# Antibody Fv variants against a GIY-YIG domain-containing protein

The target was a GIY-YIG domain-containing protein from Clostridiaceae: MDKKLSRKEMIAQYKEAKLDMGVYRIKNVKTGKYLLGSTTDIKNIYNKFEFGAQTSTPGVFPRKLAADITEYGFDNFSIEVLELLDVKPEMTKSEIDEELKLLEDIWRDKLGKGNEY

The starting Fv, with heavy chain (HC) and light chain (LC) each numbered sequentially: VH: EVQLQESGPSLVKPSQTLSLTCSVTGDFMFMVEWSWIRKFPGNKLEYMGYIDDSGSTHYHPSLKSRISITRDTSKNQHYLQLSSVTTEDTATYYCANYLGEYWGEGTLVTVSA VL: DIVLTQSPATLSVTPGDSVSLSCRASQSVDSYLHWYQQKSHESPRLLIKYAKTLASGIPSRFSGSGSGTDFTLSINSVETEDFGMYFCQQSYTDSDTFGGGTKLEIK

The two are predicted to dock like this:
């Protein structure tokens, strides 16, 4: 494996440990295709990816992504945080979920349809 | 490690509803799809349906009127209900993840008067 | 629904023989075709995913080929532990289906 990629991965894990909620994508670096999503727990997305890679289990992800992970390997995918949700103290769980979905849809429109899984 | 175990009654009478539970332990919180599959006498498999991480369900068309797959994420359990059973629903029932990387041990359900 | 037709229904062989099992789809499933083995009193075991990719822990004597509608599972030099049922499954649509199975038995 590329040692620069391993050090970059460690730095990314440190940075992602400070992130809370938001919109992310999992991108095939060879093709540019991606899965767009939102989450209340950015750290959990990284943990899920690491689990899949360590156990060779693409099925931790939806079918359309799992197929490409099987073909290209986990090493050819990256996780990108696109935007953090500005969470206000009075927001309920339901309001947070609604805001995350709205933010995800805004990013889907911004990025266009051509490369989304 | 992920482990799946099916549970429920082994005998169900015709016209009743078959209800099964799949209990998942281990690193299951990262799995997104859970399926129900059954094996008939005579070694035939049928993919019954699945529930994805959004809670959406997808059923075999021949079962659509009788099947319900649900989940309780707080208990790490997925459920199968099959209504109006007949003797032709006698089978071994399995739960599994997408691609069958993990399977339960299966539970035989006999439908008999 | 996509119908998967497996042939032959039964294949009788001697250990050491090489065999091919066929799965034909009623319409294209691209490469979303998977192969499973099931021995008596066991749960199914994934052998091949996405037509050609060997699943983790599966011996290299197993291989898969094909795309679209015609798929083949090959076993090079059958071993006594390989006897049992073999199923193909498609996941191209949200209505996954299995083939009818091929029984691999000792001659």
């Amino acid at each position: 494996m590329d040692k620069k990629l391993s050090r970059k991965e460690m730095i990314a894990q440190y940075k992602e440990a400070k992130l809370d909620m938001g919109v992310y994508r999992i991108k095939n670096v060879k093709t540019g295709k991606y899965l767009l999503g939102s989450t209340t727990d950015i750290k959990n997305i990284y943990n899920k990816f690491e689990f899949g890679a360590q156990t060779s289990t693409p099925g931790v992800f939806p079918r359309k992504l799992a197929a490409d992970i099987t073909e290209y390997g986990f090493d050819n995918f990256s996780i990108e945080v696109l935007e953090l949700l500005d969470v206000k103290p009075e927001m309920t769980k339901s309001e947070i979920d609604e805001e995350l979905k709205l933010l995800e849809d805004i990013w889907r429109d911004k990025l266009g349809k051509g490369n989304e899984y | 490690e992920v482990q799946l175990q099916e549970s429920g009654p082994s005998l169900v009478k015709p016209s009743q509803t078959l209800s099964l539970t799949c209990s998942v332990t281990g690193d299951f919180m990262f799995m997104v799809e859970w399926s129900w599959i059954r094996k008939f006498p005579g070694n035939k498999l049928e993919y019954m349906g699945y529930i994805d991480d959004s809670g959406s369900t997808h059923y075999h068309p021949s079962l659509k009127s009788r099947i319900s797959i649900t989940r309780d994420t707080s208990k790490n359990q997925h459920y199968l209900q099959l209504s109006s059973v007949t003797t032709e629903d006698t089978a071994t029932y399995y739960c599994a993840n997408y691609l069958g990387e993990y399977w339960g041990e299966g539970t035989l359900v006999t439908v008999s008067a | 629904d996509i119908v998967l037709t497996q042939s032959p229904a039964t294949l009788s062989v001697t250990p050491g023989d090489s065999v091919s099992l066929s799965c034909r789809a009623s319409q294209s499933v691209d490469s979303y075709l998977h192969w499973y083995q099931q021995k008596s009193h066991e749960s199914p075991r994934l052998l091949i995913k996405y037509a050609k990719t060997l699943a983790s822990g599966i011996p290299s004597r197993f291989s898969g080929s094909g795309s679209g509608t015609d798929f083949t599972l090959s076993i090079n030099s059958v071993e006594t532990e390989d006897f049992g049922m073999y199923f193909c499954q498609q996941s191209y649509t949200d209505s996954d289906t299995f083939g009818g199975g091929t029984k691999l038995e000792i001659k």

Every structure and effect described here was predicted, and none comes from measurement.

## Around Arg63 and Thr57

With HC E33Q, the modelled association with the target seemed to hold. HC Glu33, in CDR-H1, had packed against the target's Arg63 and formed a salt bridge with it (residues without a chain label belong to the target). The neutral glutamine hydrogen-bonded to the Phe61 backbone instead, while HC Val32 lost contact with Val60 and Phe61. The new bond may have offset these losses, and the starting Fv remained the parent sequence.

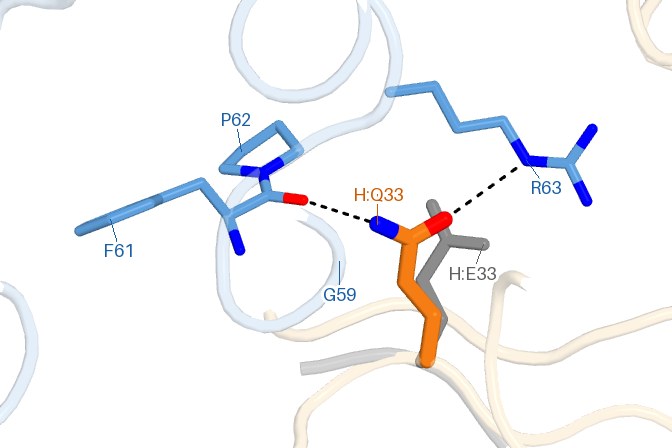
HC E33Q near Gly59, Phe61, Pro62 and Arg63, with the old side chain in gray, the new one in orange and target residues in blue. Each close-up shows one of several predicted models, with close polar atoms joined by dashes; only those that persist from model to model count as bonds in the text.

With LC T93A in place, the target was predicted to be engaged about as well as by the parent sequence. The CDR-L3 threonine had only grazed Arg63, and alanine made no consistent contact, so there was probably little to lose. The mutation was not kept.

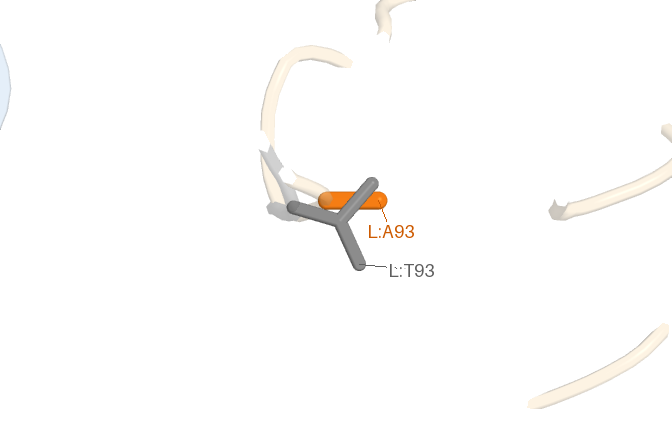
LC T93A, with no target residue close enough to be drawn.

Predicted affinity for the HC E101I candidate went down. HC Glu101, in CDR-H3, had rested against Thr57 in a target loop. With isoleucine the complex could not be modelled reliably, leaving no new contacts to inspect. A branched hydrocarbon may have been a poor substitute for a flexible, charged side chain here, and the glutamate stayed.

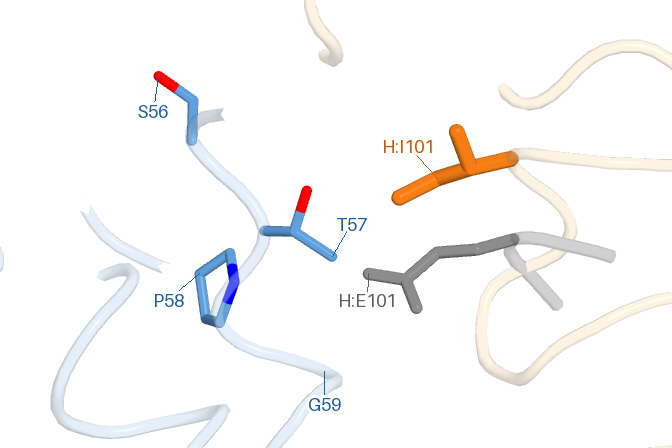
HC E101I alongside Ser56, Thr57, Pro58 and Gly59.

Following LC S91G, modelled binding to the target was reduced. This CDR-L3 serine had lain at the margin of Arg63, and the glycine candidate had no dependable placement on the target. So faint a contact hardly explained the loss, though glycine might have loosened the loop. The serine was retained.

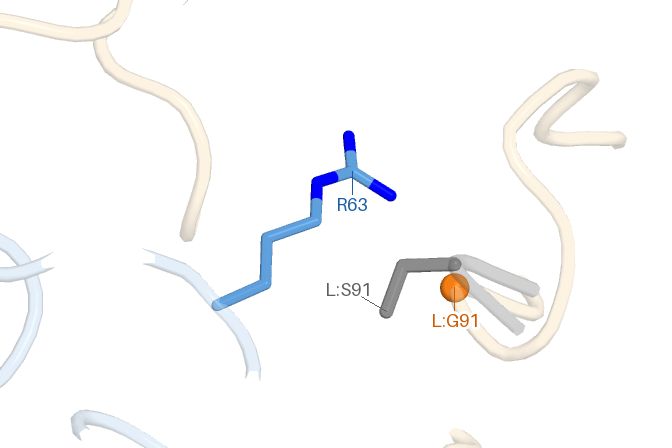
LC S91G next to Arg63.

What LC Y32R produced was much weaker predicted binding. The CDR-L1 tyrosine had packed against Ala67 on a target helix, and with arginine the binding mode became uncertain. The mutation removed a flat ring and put positive charge near Arg63 and Lys64, either of which could have been costly. It was discarded.

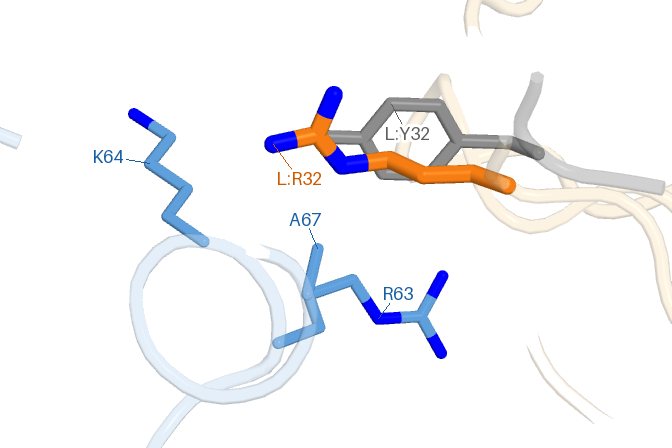
LC Y32R with Arg63, Lys64 and Ala67.

With LC D96Y, the modelled association seemed to improve greatly. The CDR-L3 aspartate had formed a salt bridge with Arg63, whereas tyrosine packed against it. An aromatic ring offers arginine a broad surface and can attract its positive charge without being as costly to desolvate as a carboxylate, which may explain the gain.

Contacts also changed elsewhere. HC Val2 and HC Phe28 came against Phe51 as HC Asp27 and HC Met31 left it, the HC Met31 backbone gained a hydrogen bond to Lys48, and HC Phe30 lost Asn47. This candidate became the parent sequence.

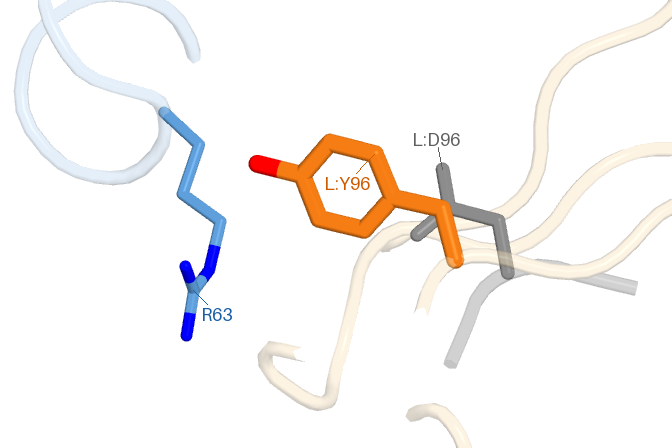
LC D96Y beside Arg63.

## The stretch from Phe51 to Val60

With HC E101H in place, the target was predicted to be engaged far worse than by the parent sequence. In that parent, HC Glu101 both packed on Thr57 and hydrogen-bonded to the Gly59 backbone. Histidine gave up the Gly59 bond, lying against Phe51, Thr55 and Thr57 and hydrogen-bonding to the last of these.

The Fv also shifted on the target. HC Asp53 gained packing with Lys48, and HC Tyr98 with Phe51 and Thr57, but HC Val2 lost Phe51, while HC Phe30 and the HC Met31 backbone lost Lys48. The new contacts evidently did not compensate, and the mutation was dropped.

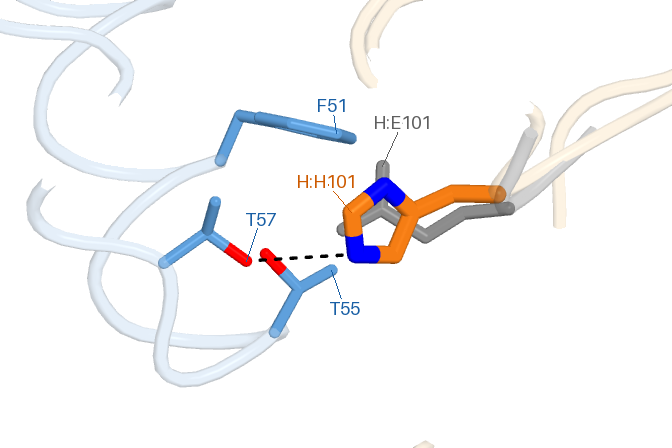
HC E101H with Phe51, Thr55 and Thr57, the earlier binder superposed on the new pose.

Predicted affinity for the HC E101Q candidate went down sharply. Glutamine is nearly the shape of the glutamate that had met Thr57 and Gly59, yet no reliable complex emerged. Taken with isoleucine and histidine, this suggested that the carboxylate itself mattered, perhaps as a strong acceptor for the Gly59 backbone NH. Glutamate again stayed.

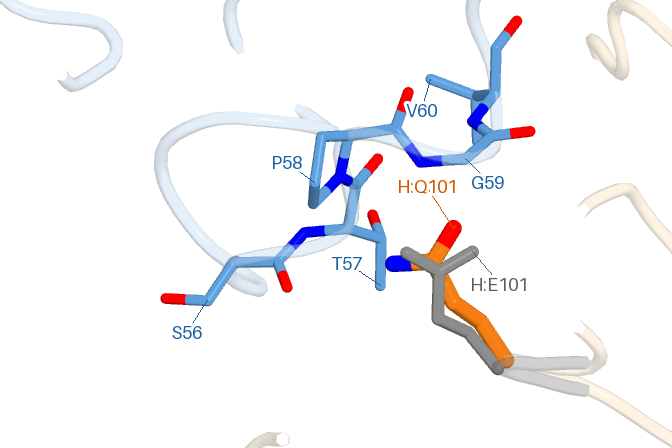
HC E101Q superposed on the earlier design's pose, near Ser56, Thr57, Pro58, Gly59 and Val60.

Following HC F28Y, modelled binding was reduced. The CDR-H1 phenylalanine had packed against Phe51 and Val60, but tyrosine only brushed Phe51, and HC Asn97 lost a hydrogen bond to the Gly59 backbone. The added hydroxyl was probably hard to accommodate against this nonpolar patch, and the mutation was not taken forward.

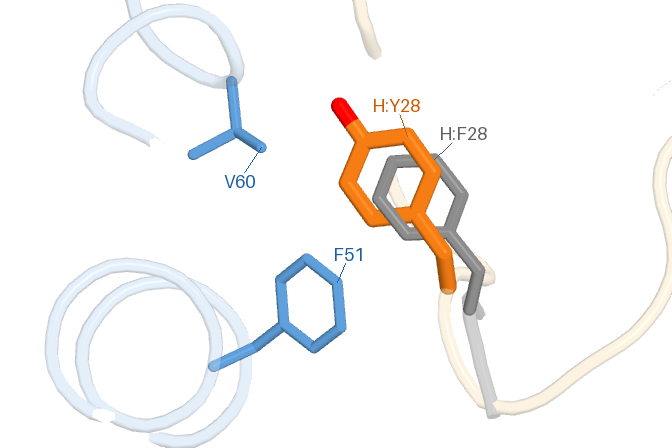
HC F28Y facing Phe51 and Val60.

## Asn44 and Lys48

What HC M29I produced was tighter predicted binding. The CDR-H1 methionine had made only a glancing contact with Asn44, whereas the isoleucine hydrogen-bonded to it through its backbone. The effect of the side chain was therefore likely indirect, with the β-branched residue perhaps steadying the loop in a suitable shape. The mutation joined LC D96Y in the parent sequence.

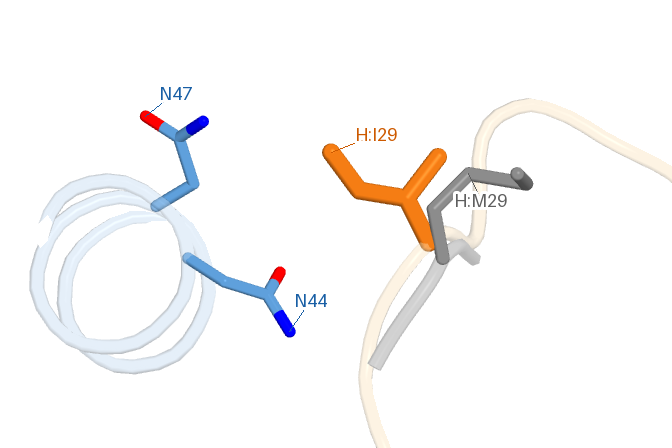
HC M29I near Asn44 and Asn47.

With HC D53E, the modelled association seemed to improve. The CDR-H2 aspartate already formed a salt bridge with Lys48, and glutamate kept it while also packing against Pro62. The extra methylene apparently supplied reach and a little nonpolar surface without sacrificing charge. This mutation was carried forward too.

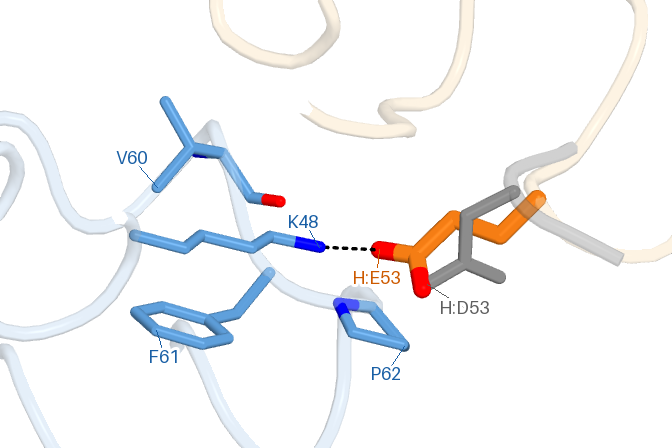
HC D53E with Lys48, Val60, Phe61 and Pro62.

## CDR contacts from Lys48 to Ala66

With HC Y102T in place, the target was predicted to be engaged far less well than by the parent sequence. The CDR-H3 tyrosine had lain against both Phe51 and Thr57, and the threonine candidate could not be placed with confidence. Threonine keeps a hydroxyl but was presumably too short to replace the ring across those residues. The tyrosine stayed.

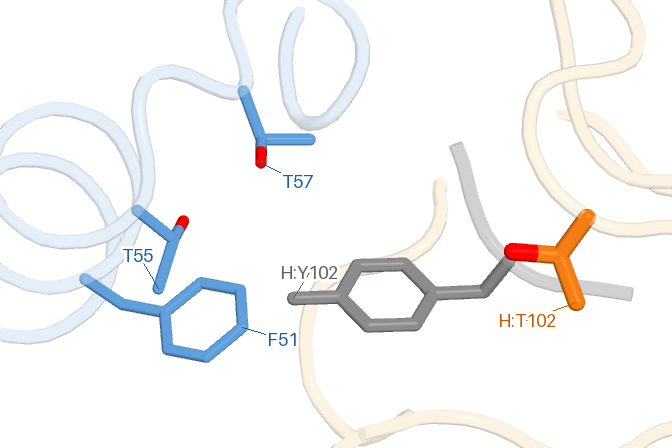
HC Y102T with Phe51, Thr55 and Thr57.

Predicted affinity for the LC S56N candidate stayed about the same. The CDR-L2 serine had only skimmed the target's own Ser56, and asparagine packed against it. Closer contact between small polar residues at the rim seemed to be worth little, and the parent sequence was unchanged.

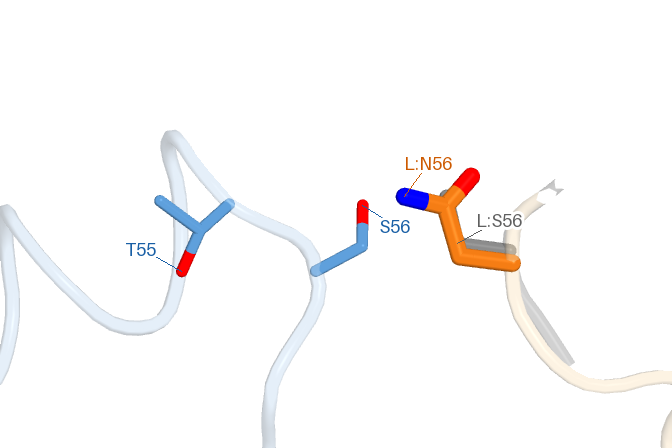
LC S56N near the target's Thr55 and Ser56.

Following HC M31N, modelled binding was enhanced. Methionine and asparagine both hydrogen-bonded to Lys48 through their backbone, so the local contacts did not explain the gain. Elsewhere, HC Tyr98 picked up packing against Ala66. A smaller polar residue may have suited this part of CDR-H1 better, and the candidate became the parent sequence.

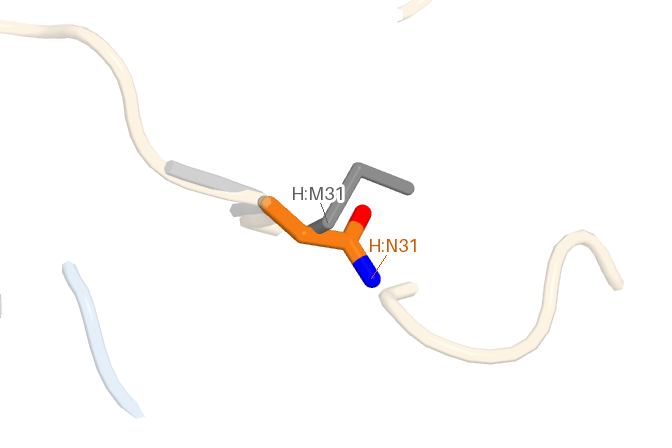
HC M31N, with no target residue near enough to be shown.

What HC N97V produced was much weaker predicted binding. This CDR-H3 asparagine had only lightly touched Thr57, Gly59 and Val60, and valine kept no stable contact. Beyond the site, HC Tyr98 lost Ala66 and the framework residue LC Lys49 lost Pro58. Those wider losses suggested that the asparagine helped position the loop and its neighbours, and it was retained.

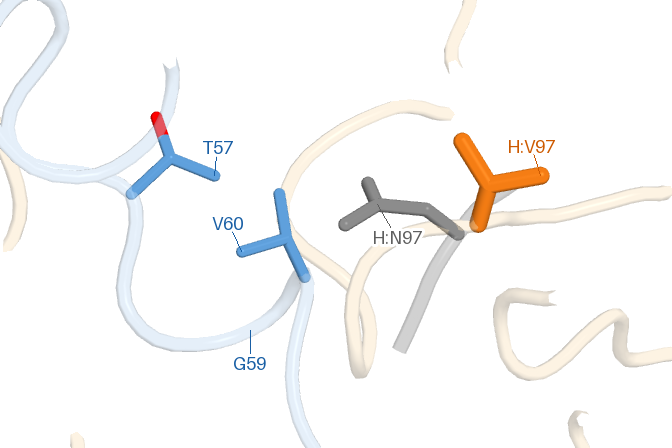
HC N97V beside Thr57, Gly59 and Val60.

With LC Y92G, the modelled association seemed to hold. The CDR-L3 tyrosine had hydrogen-bonded to Arg63 through its backbone, while glycine only grazed that residue. HC Tyr50 also lost its hydrogen bond to Arg63, and HC Tyr98 its packing on Gly59. The contacts did not show why these losses were tolerated, but the ring itself appeared dispensable. The mutation was not adopted.

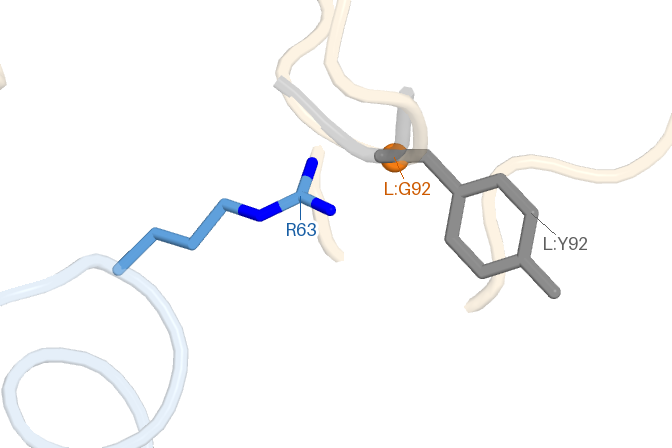
LC Y92G next to Arg63.

With HC Y98F in place, the target was predicted to be engaged far worse than by the parent sequence. The CDR-H3 tyrosine had packed against Gly59, Arg63 and Ala66, and phenylalanine gave no trustworthy model of the complex. Only the hydroxyl had been removed, which pointed to a role for that group, although no hydrogen bond from it to the target was evident. The tyrosine was kept.

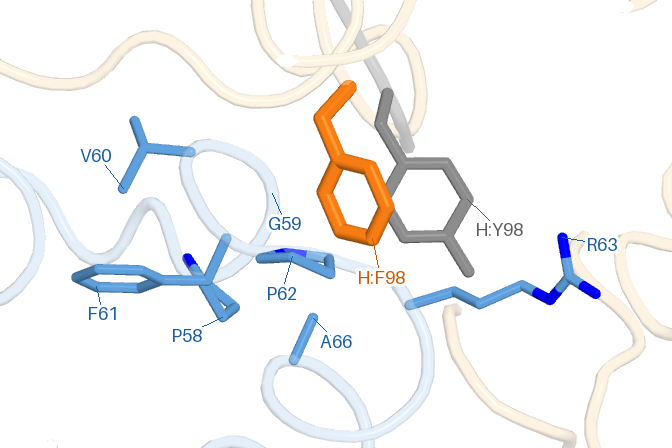
HC Y98F superposed on the earlier design's pose, with Pro58, Gly59, Val60, Phe61, Pro62, Arg63 and Ala66.

## The assembled interface

The best design combined LC D96Y with HC M29I, D53E and M31N. It was predicted to bind far better than the starting Fv, and its interface was modelled with confidence.

Its sequence was: VH: EVQLQESGPSLVKPSQTLSLTCSVTGDFIFNVEWSWIRKFPGNKLEYMGYIDESGSTHYHPSLKSRISITRDTSKNQHYLQLSSVTTEDTATYYCANYLGEYWGEGTLVTVSA VL: DIVLTQSPATLSVTPGDSVSLSCRASQSVDSYLHWYQQKSHESPRLLIKYAKTLASGIPSRFSGSGSGTDFTLSINSVETEDFGMYFCQQSYTDSYTFGGGTKLEIK

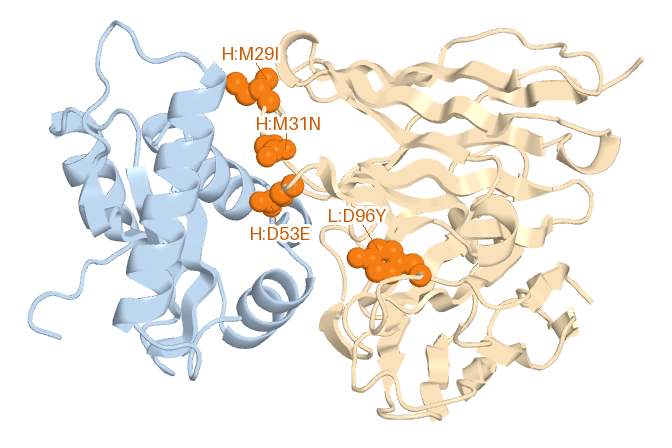
The whole final complex, with the target in pale blue, the binder in pale orange and side chains that differ from the start as orange spheres.

## What this target wants from a binder

The predictions favored aromatic packing around Arg63 and its helix, from tyrosines at LC 96, LC 32 and HC 98. LC Asp94 supplied a salt bridge to Arg63 in the final model, but the salt bridges from HC 33 and LC 96 were replaceable. Around Phe51, they favored phenylalanine at HC 28, reaching Val60, and tyrosine at HC 102, reaching Thr57.

The preferred polar residues were glutamate at HC 101 for the Gly59 backbone, glutamate at HC 53 for Lys48 and Pro62, and asparagine at HC 97. In CDR-H1, isoleucine at HC 29 and asparagine at HC 31 were favored over methionine, both meeting the target through their backbone. LC 56, 92 and 93 tolerated the mutations tried, without benefit.

The predictions argued against arginine at LC 32, glycine at LC 91, valine at HC 97, shrinking HC Tyr102 and neutralizing HC Glu101. They also disfavored treating phenylalanine and tyrosine as interchangeable, since adding the hydroxyl at HC 28 and removing it at HC 98 both weakened modelled binding.